Engineer: The target is a DUF1257 domain-containing protein from an unclassified Synechococcus.

Target sequence: MSHLSILPTALDDPERLQVVLQEQGYKVTRRTILFTLGSGHIPVEVLASKGSIRFGWRQLPGQQCLDLVTDLGHDAAHPFYQQLLSQIIRRYALHQAMTSIPGLQDQGYTVEAPQDFAVSR

Starting nanobody, numbered sequentially along the chain: QVQLQESGGGLVQAGGSLRLSCAASGSYSSNNFLTWYRQAPGKQREWVATMVNGIVKIYASSVEGRFTLSRDNAKNTVYLQMNSLKPEDTAVYYCNLNDKGRHYWGQGTQVTVSS

Predicted structure:
């Protein structure tokens, strides 16, 4: 059977998440179903798809933050998927900062390179 | 309630280094911004660097390559390592915690860079 993975995240704004995902070329569907090979479906607030890749984000009742839902199981640890998720999380954080910190855009800024992208240098 | 305490400021010659600390007492959410600002006399407060959600580190272009953020979770402390200091870096440095829209400020620490 498939390996459903559900992980808590600090992401609490589905609208921001949608914008960030669309900027990275994902097709985004809101309030839909992520179908898995096992139980068949998981309700998600945000579903991102690009090619064969599918990432879902679920918000349980009373919960402010979204849970990441994937049907990757063993493959979730593969560096390819980890790099994609890292980019999404980093772009989300950058979007938060750009909209929340006075002067940031006007002063110019740099984002520290992710450690996993810099490991082979 | 969160209280912030900056430390690590002082007098240093140009080209020198200092490490600033922002220690937080109390608990705050994982959805936060920990930001260093600085203010020189007669100037507006300037954004320096921000750690977003404890993960993403963003720097003003004026300090890129010279300043580095890091975190010690056990001490609930964020550090600003400042290398290759210039007289233009002279200012009072403040840390700010934005915890889901609620702001907390430290009292500031003076950094003076002599030529």
């Amino acid at each position: 059977m498939s390996h459903l993975s559900i992980l808590p995240t600090a992401l609490d704004d589905p609208e921001r998440l949608q914008v960030v995902l669309q900027e990275q070329g994902y097709k985004v569907t809101r309030r839909t179903i992520l179908f898995t090979l096992g139980s068949g479906h998981i309700p998600v607030e945000v579903l991102a798809s690009k090619g064969s890749i599918r990432f879902g984000w679920r918000q349980l009742p009373g919960q402010q933050c979204l849970d990441l839902v994937t049907d990757l199981g063993h493959d979730a640890a593969h560096p390819f998927y980890q790099q994609l998720l890292s980019q999404i999380i980093r772009r989300y954080a950058l979007h938060q900062a750009m909209t929340s910190i006075p002067g940031l855009q006007d002063q110019g800024y740099t984002v520290e390179a992710p450690q996993d992208f810099a490991v082979s240098r | 309630q969160v209280q912030l305490q900056e430390s690590g400021g002082g007098l240093v010659q140009a080209g020198g280094s200092l490490r600033l600390s922002c220690a937080a007492s109390g608990s705050y959410s994982s959805n936060n911004f920990l930001t260093w600002y600085r203010q020189a006399p007669g100037k507006q407060r300037e954004w320096v660097a921000t750690m977003v959600n404890g993960i993403v580190k963003i720097y003003a272009s004026s300090v890129e390559g010279r300043f580095t953020l890091s975190r010690d979770n056990a001490k609930n402390t964020v550090y600003l390592q400042m290398n290759s200091l210039k007289p233009e870096d002279t200012a009072v440095y403040y840390c700010n915690l934005n915890d889901k829209g609620r702001h907390y400020w430290g009292q500031g620490t003076q950094v003076t860079v002599s030529s």

Analyst: All structures and outcomes here are computed rather than measured, with each change's effect inferred from a predicted interface.

Engineer: The first mutant combines I55G, V56F and K57L in the binder's CDR2. Ile55 has no steady contact, Val56 touches the target's Arg90 and Ala93, and Lys57 makes a backbone hydrogen bond and a salt bridge with its Glu112. What happens?

Analyst: Predicted binding is stronger, so all three carry forward. Phe56 lies against the target's Arg90, Arg91, Leu94, Val111, Ala113, Pro114 and Phe117. Leu57 keeps the backbone bond without the salt bridge, Gly55 grazes Glu112 and Pro114, and the binder's Gly54 gains a backbone hydrogen bond to Arg90. Filling that largely nonpolar pocket plausibly helps, though this mutant cannot apportion the credit.

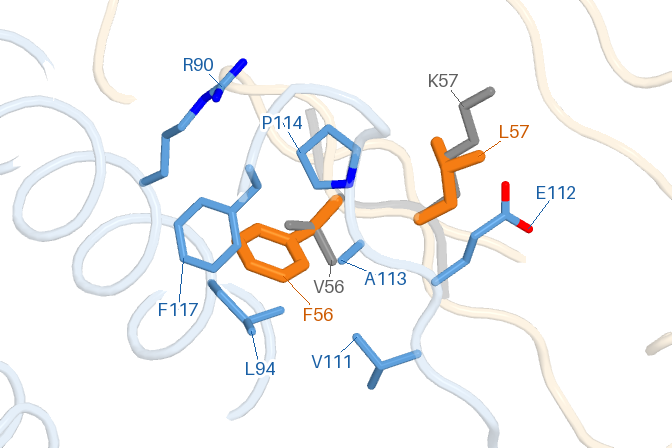
V56F and K57L near target Arg90, Leu94, Glu112 and Phe117, with old side chains gray, new ones orange and target residues blue. Only one of the repeated predictions is pictured each time, with dashes for its possible hydrogen bonds; the description keeps to bonds found in a majority of the models.

Engineer: What about N31S, T50W and L57Y? Asn31 in CDR1 hydrogen-bonds to the target's Gln96, while Thr50 touches its Ile101 and Leu57 its Glu112.

Analyst: This is expected to be a far weaker binder. No reliable pose emerges, so contacts cannot explain it. Tryptophan may crowd Ile101, but that is a guess.

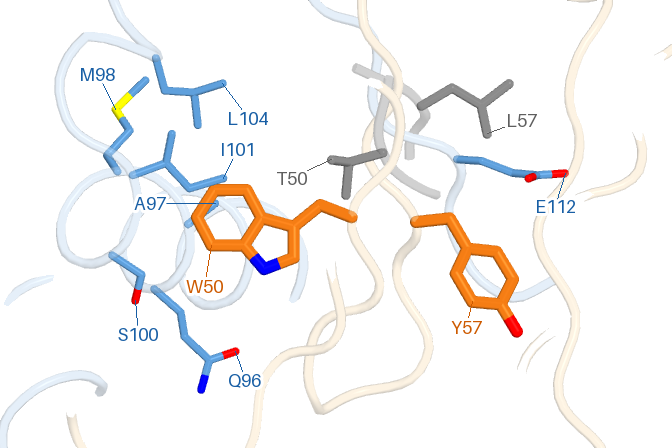
T50W and L57Y with target Ile101, Leu104 and Glu112.

Engineer: And G54W, at the glycine whose backbone bonds to the target's Arg90?

Analyst: It is predicted to diminish binding. Trp54 touches the target's Ile89, Arg90 and Ala93, but the hydrogen bond goes, and Phe56 loses the target's Phe117. Bulk here probably unsettles the loop.

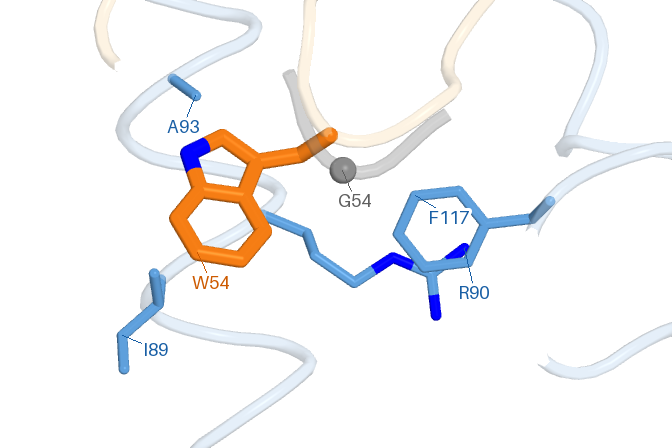
G54W beside target Ile89, Arg90 and Ala93.

Engineer: Gly55 only brushes the target's Glu112 and Pro114. How does G55D fare?

Analyst: Predicted binding is weaker. Asp55 finds no steady partner, and despite new hydrogen bonds elsewhere, Gly54, Val52 and Phe56 lose the target's Arg90, Leu94 and Arg91, respectively. The loop may need a backbone shape that glycine adopts most easily.

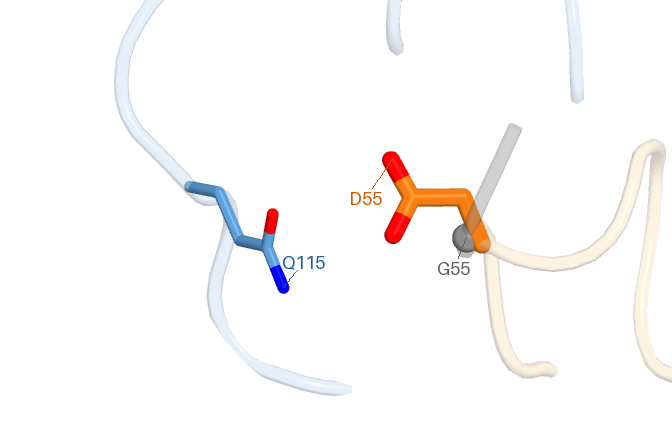
G55D near target Gln115, with the old binder laid onto the new pose.

Engineer: What does F56I do to the residue filling the pocket between the target's Arg90 and Phe117?

Analyst: It is predicted to be very harmful. Ile56 reaches only Arg90 and Ala93, just as the starting valine does. A short, branched side chain apparently cannot span the pocket, however hydrophobic it is.

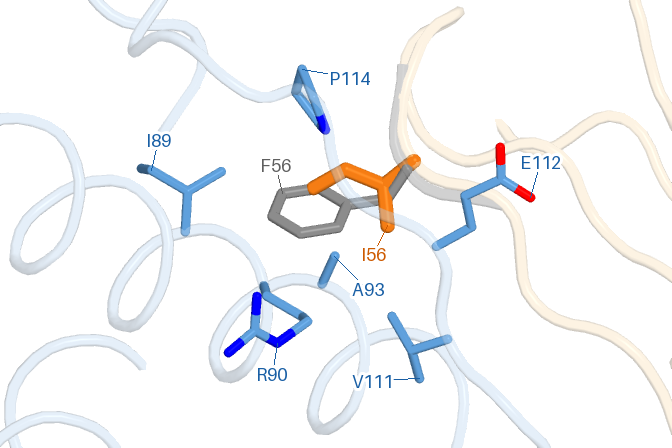
F56I with target Arg90, Ala93, Val111 and Pro114.

Engineer: And F56Y, in that same pocket?

Analyst: It is predicted to be harmless, with about the same result, so Phe56 stays. Tyr56 keeps all the pocket contacts except the target's Phe117. The aromatic ring seems to be what matters, with no evident benefit from the hydroxyl.

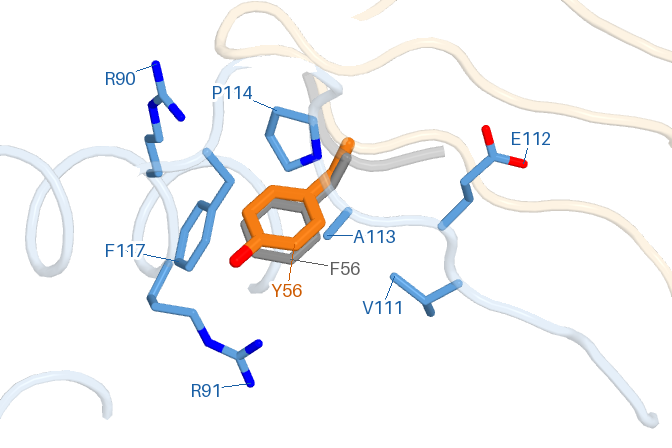
F56Y among target Arg90, Arg91, Val111, Pro114 and Phe117.

Engineer: G55A adds just a methyl group where glycine skims the target's Glu112 and Pro114. What follows?

Analyst: The mutant is inferior by the score. Ala55 makes no lasting contact, and the same links to the target's Arg90, Arg91 and Leu94 disappear as with aspartate. That points to loop geometry more than charge.

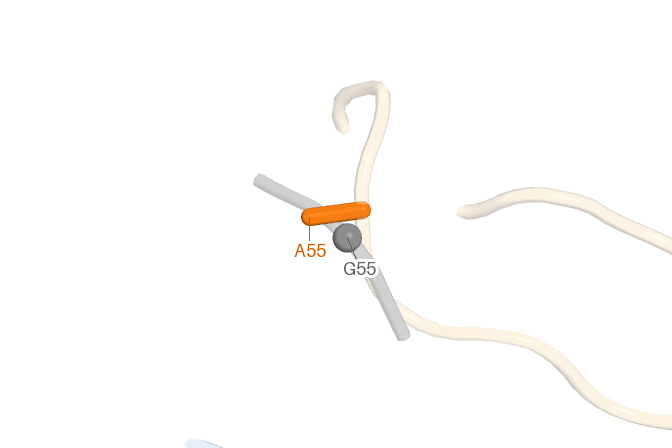
G55A, with no target residue close enough to draw.

Engineer: Leu57 rests against the target's Glu112 and pairs with its backbone. What about L57R?

Analyst: Predicted binding is much weaker. Arg57 keeps those contacts and adds a salt bridge to Glu112 and a hydrogen bond to the target's Ala113 backbone. However, Gly54, Val52 and Phe33 lose the target's Arg90, Leu94 and Ala97, respectively. The charge pair may come at the expense of the fit along the helix.

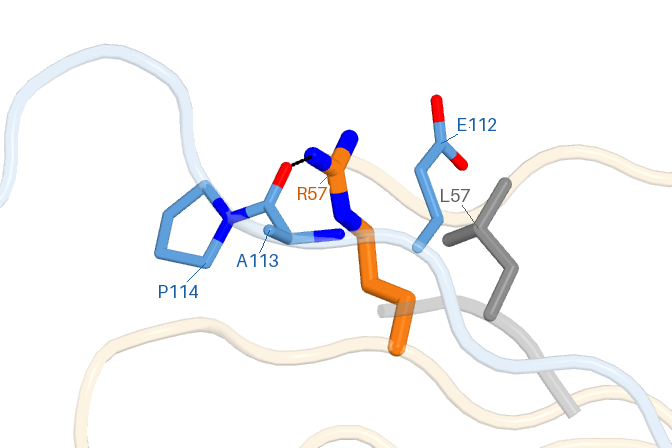
L57R beside target Glu112, Ala113 and Pro114.

Engineer: How about G55E, again at the glycine lightly touching the target's Glu112 and Pro114?

Analyst: It is predicted to diminish binding sharply. Glu55 holds no steady contact, and the same links to Arg90, Arg91 and Leu94 go. All three replacements suggest that the loop prefers no side chain here, though the contacts don't explain why glutamate costs most.

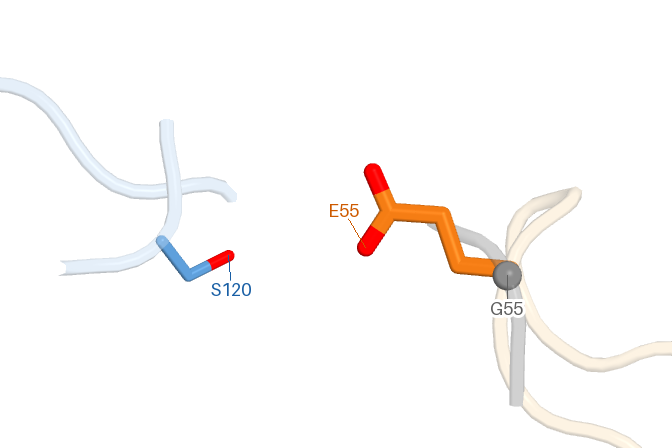
G55E near target Ser120, with the old binder laid onto the new pose.

Engineer: Asn53 in CDR2 hardly reaches the target's Ala93. What does N53Y give?

Analyst: This one is expected to be a stronger binder and becomes the best design so far. Tyr53 lies against Ala93 and hydrogen-bonds to the target's Gln96. Combining a broad ring with a polar tip probably suits this partly polar helix face, even though Val52 loses the target's Leu94 and Phe33 its Ser100.

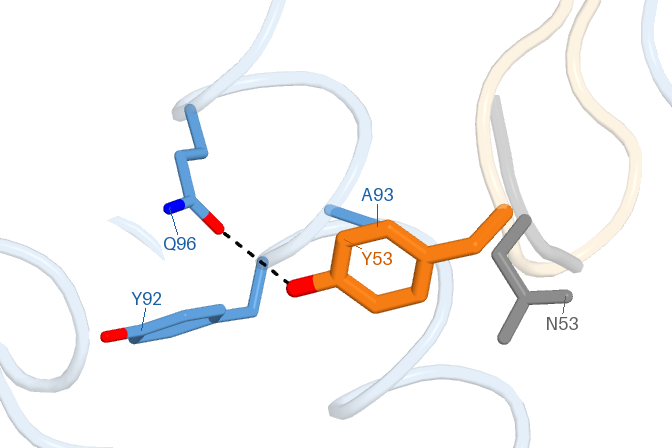
N53Y with target Tyr92, Ala93 and Gln96.

Engineer: Next door, Val52 sits against the target's Ala93 and Ala97. What about V52L?

Analyst: It is far inferior by the score. Leu52 touches the same alanines, but Tyr53 loses Ala93, and Phe56 loses the target's Leu94 and Val111. The longer side chain likely props the loop away from the helix.

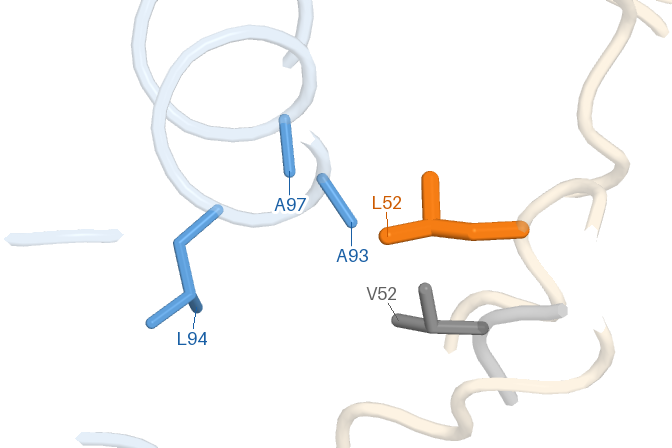
V52L facing target Ala93, Leu94 and Ala97.

Engineer: Take N31S, V52R and G54K together. Asn31 grazes the target's Ala10, Val52 meets its two alanines, and Gly54 bonds to its Arg90.

Analyst: Predicted binding is far weaker, and there is no trustworthy pose to inspect. Long, charged side chains at 52 and 54 would fit the earlier trouble with bulk there, but no single replacement can be blamed.

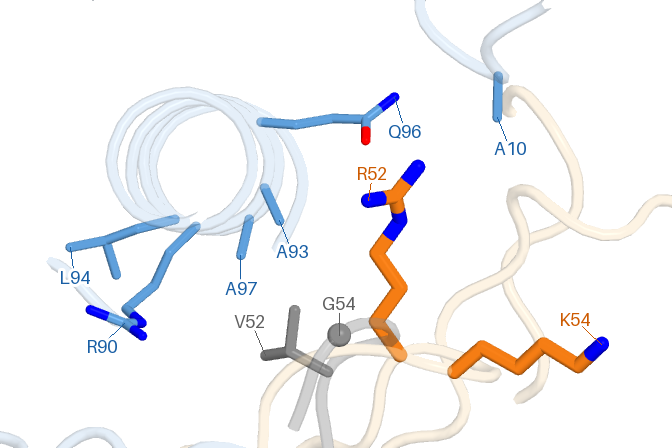
V52R and G54K near target Arg90, Ala93 and Ala97.

Engineer: What does L57Y do alone, at the leucine lying against the target's Glu112?

Analyst: It is predicted to be harmful. Tyr57 keeps both the backbone bond and the packing, while the binder's Ile58 loses the target's Leu104. So small a change in contacts doesn't clearly explain the result.

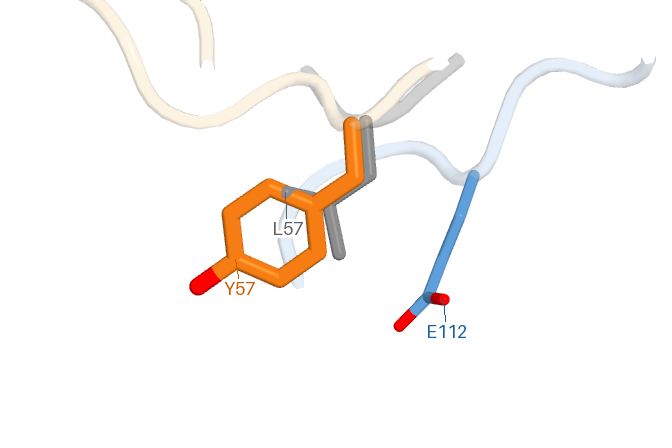
L57Y beside target Glu112.

Engineer: Consider T50I, Y53I and Y59R, all in CDR2. Thr50 touches the target's Ile101, Tyr53 its Ala93 and Gln96, and Tyr59 pairs backbones with its Thr110.

Analyst: The combination is expected to be a weaker binder. Ile50 adds the target's Ala97, Ile53 spreads to its Ala10, Leu11 and Tyr92, and Arg59 forms a salt bridge with its Glu112. Yet Phe56 loses Leu94 and Val111 in the pocket, which may outweigh those gains.

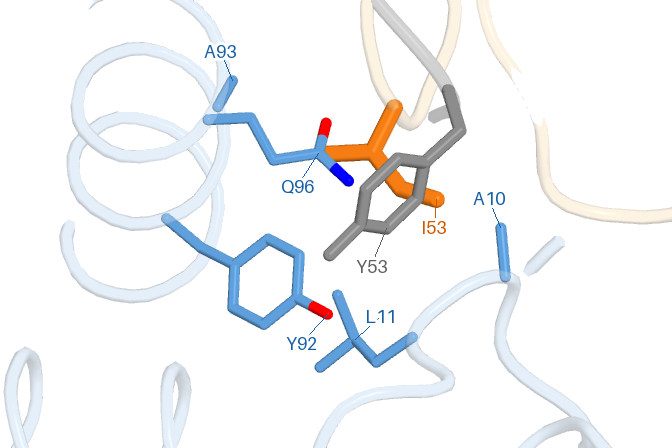
Y53I among target Ala10, Leu11, Tyr92, Ala93 and Gln96.

Engineer: And F33L, Y53N and L57K? Phe33 in CDR1 covers the target's Gln96 and Ala97, Tyr53 meets its Ala93 and Gln96, and Leu57 its Glu112.

Analyst: Together they are predicted to diminish binding. Leu33 trades Ala97 for the target's Ser100, Asn53 bonds to its Ala10 backbone, and Lys57 restores the salt bridge. Phe56 loses the target's Leu94 and Ile58 its Leu104, so looser nonpolar packing is a possible cause.

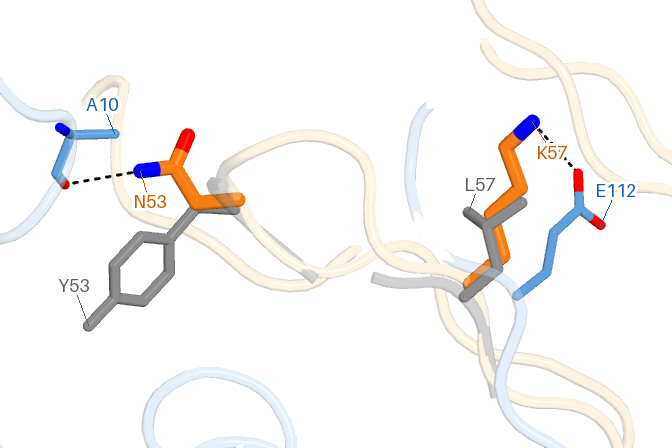
L57K and Y53N with target Glu112 and Ala10.

Engineer: What about Y53T, F56Y and Y59K? Tyr53 contacts the target's Ala93 and Gln96, Phe56 occupies the pocket, and Tyr59 bonds to the target's Thr110 backbone.

Analyst: Predicted binding is weaker. Thr53 bonds to Gln96 and touches the target's Ala10 and Tyr92, Lys59 makes a salt bridge with its Glu112, and Tyr56 misses its Leu94 and Val111. Since F56Y alone is neutral in an earlier design, the other replacements or their combination seem likelier causes.

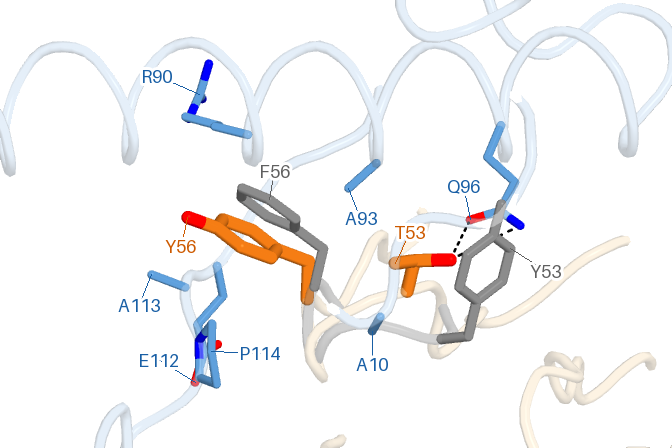
F56Y and Y53T with target Ala10, Arg90, Gln96 and Pro114.

Engineer: How does L57V fare, shortening the side chain that leans on the target's Glu112?

Analyst: It is expected to be a much weaker binder. Valine keeps the backbone bond but loses the packing, and Tyr53 lets go of the target's Ala93 and Gln96. With arginine and tyrosine also faring worse, leucine's size and shape may best preserve the overall fit.

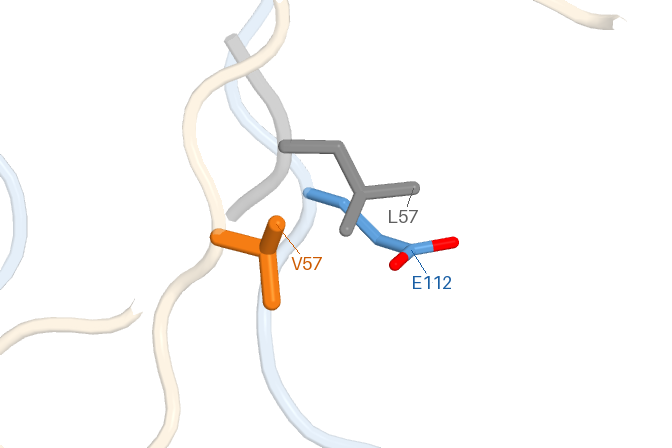
L57V beside target Glu112.

Engineer: Asn98 in CDR3 has no steady contact with the target. What does N98L do?

Analyst: It is predicted to boost binding, giving a new best design so far. Leu98 rests on the target's Ser100. Phe33 gains the target's Ile101, while in the binder's framework Tyr37 bonds to the target's Pro102 backbone and Trp47 trades Ile101 for Gly103. A nonpolar side chain here probably helps that target loop settle against the nanobody.

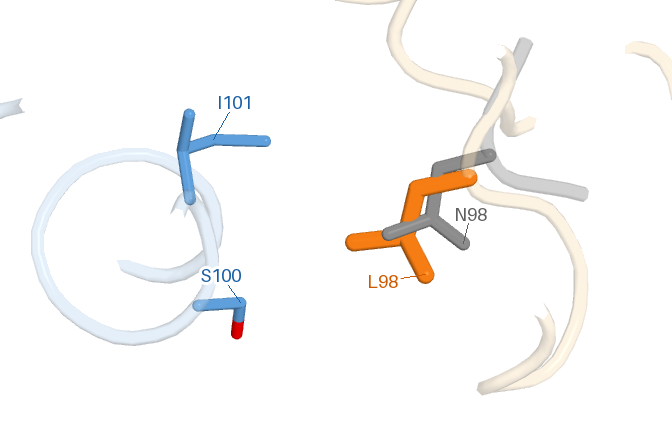
N98L next to target Ser100 and Ile101.

Engineer: And Y53V, G54L and I58T? Tyr53 meets the target's Ala93 and Gln96, Gly54 bonds to its Arg90, and Ile58 nestles among its Leu94, Met98, Leu104 and Tyr109.

Analyst: They are predicted to be very harmful, and no dependable pose results. Putting polar threonine in a hydrophobic cluster could be costly, but so could either of the other replacements.

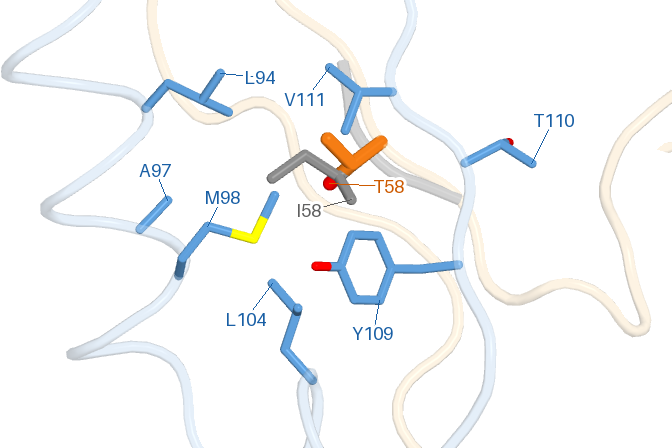
I58T near target Leu94, Met98, Leu104 and Tyr109, with the mutant laid onto the earlier design's pose.

Engineer: Which design comes out best overall?

Analyst: The one carrying N53Y, I55G, V56F, K57L and N98L. Its predicted binding is far stronger than the starting nanobody's, and its modelled interface is confident.

Final sequence: QVQLQESGGGLVQAGGSLRLSCAASGSYSSNNFLTWYRQAPGKQREWVATMVYGGFLIYASSVEGRFTLSRDNAKNTVYLQMNSLKPEDTAVYYCNLLDKGRHYWGQGTQVTVSS

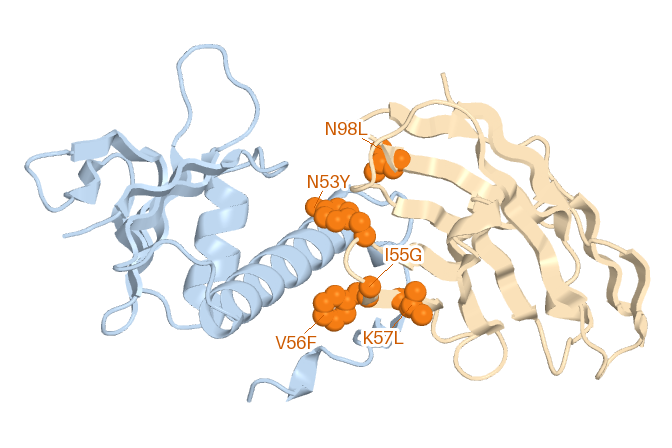
The final complex, with the target pale blue, the binder pale orange and the changed side chains as orange spheres.

Engineer: So what does this target want from a binder?

Analyst: The predictions favor an interface led by CDR2. They call for an aromatic ring at binder position 56 in the pocket around the target's Arg90, Leu94 and Pro114, compact valine at 52, tyrosine at 53, and glycines at 54 and 55. Leucine is preferred at 57 against the target's Glu112, and at CDR3 position 98 against its Ser100.

The binder's Leu57, Tyr59 and Ser61 pair backbones with the target's Glu112, Thr110 and Gly108. Ile58 fills a hydrophobic cluster, while Phe33, Tyr37, Trp47 and Thr50 hold the target's stretch from Gln96 to Tyr109. Of these supporting residues, only Leu57 is tested alone.

The predictions disfavor extra bulk at 52 or 54, side chains at 55, and a short, branched residue at 56 or 57. Every mutant that adds a salt bridge to Glu112 also fares worse, so they favor close packing and an undisturbed CDR2 loop over extra charge pairs.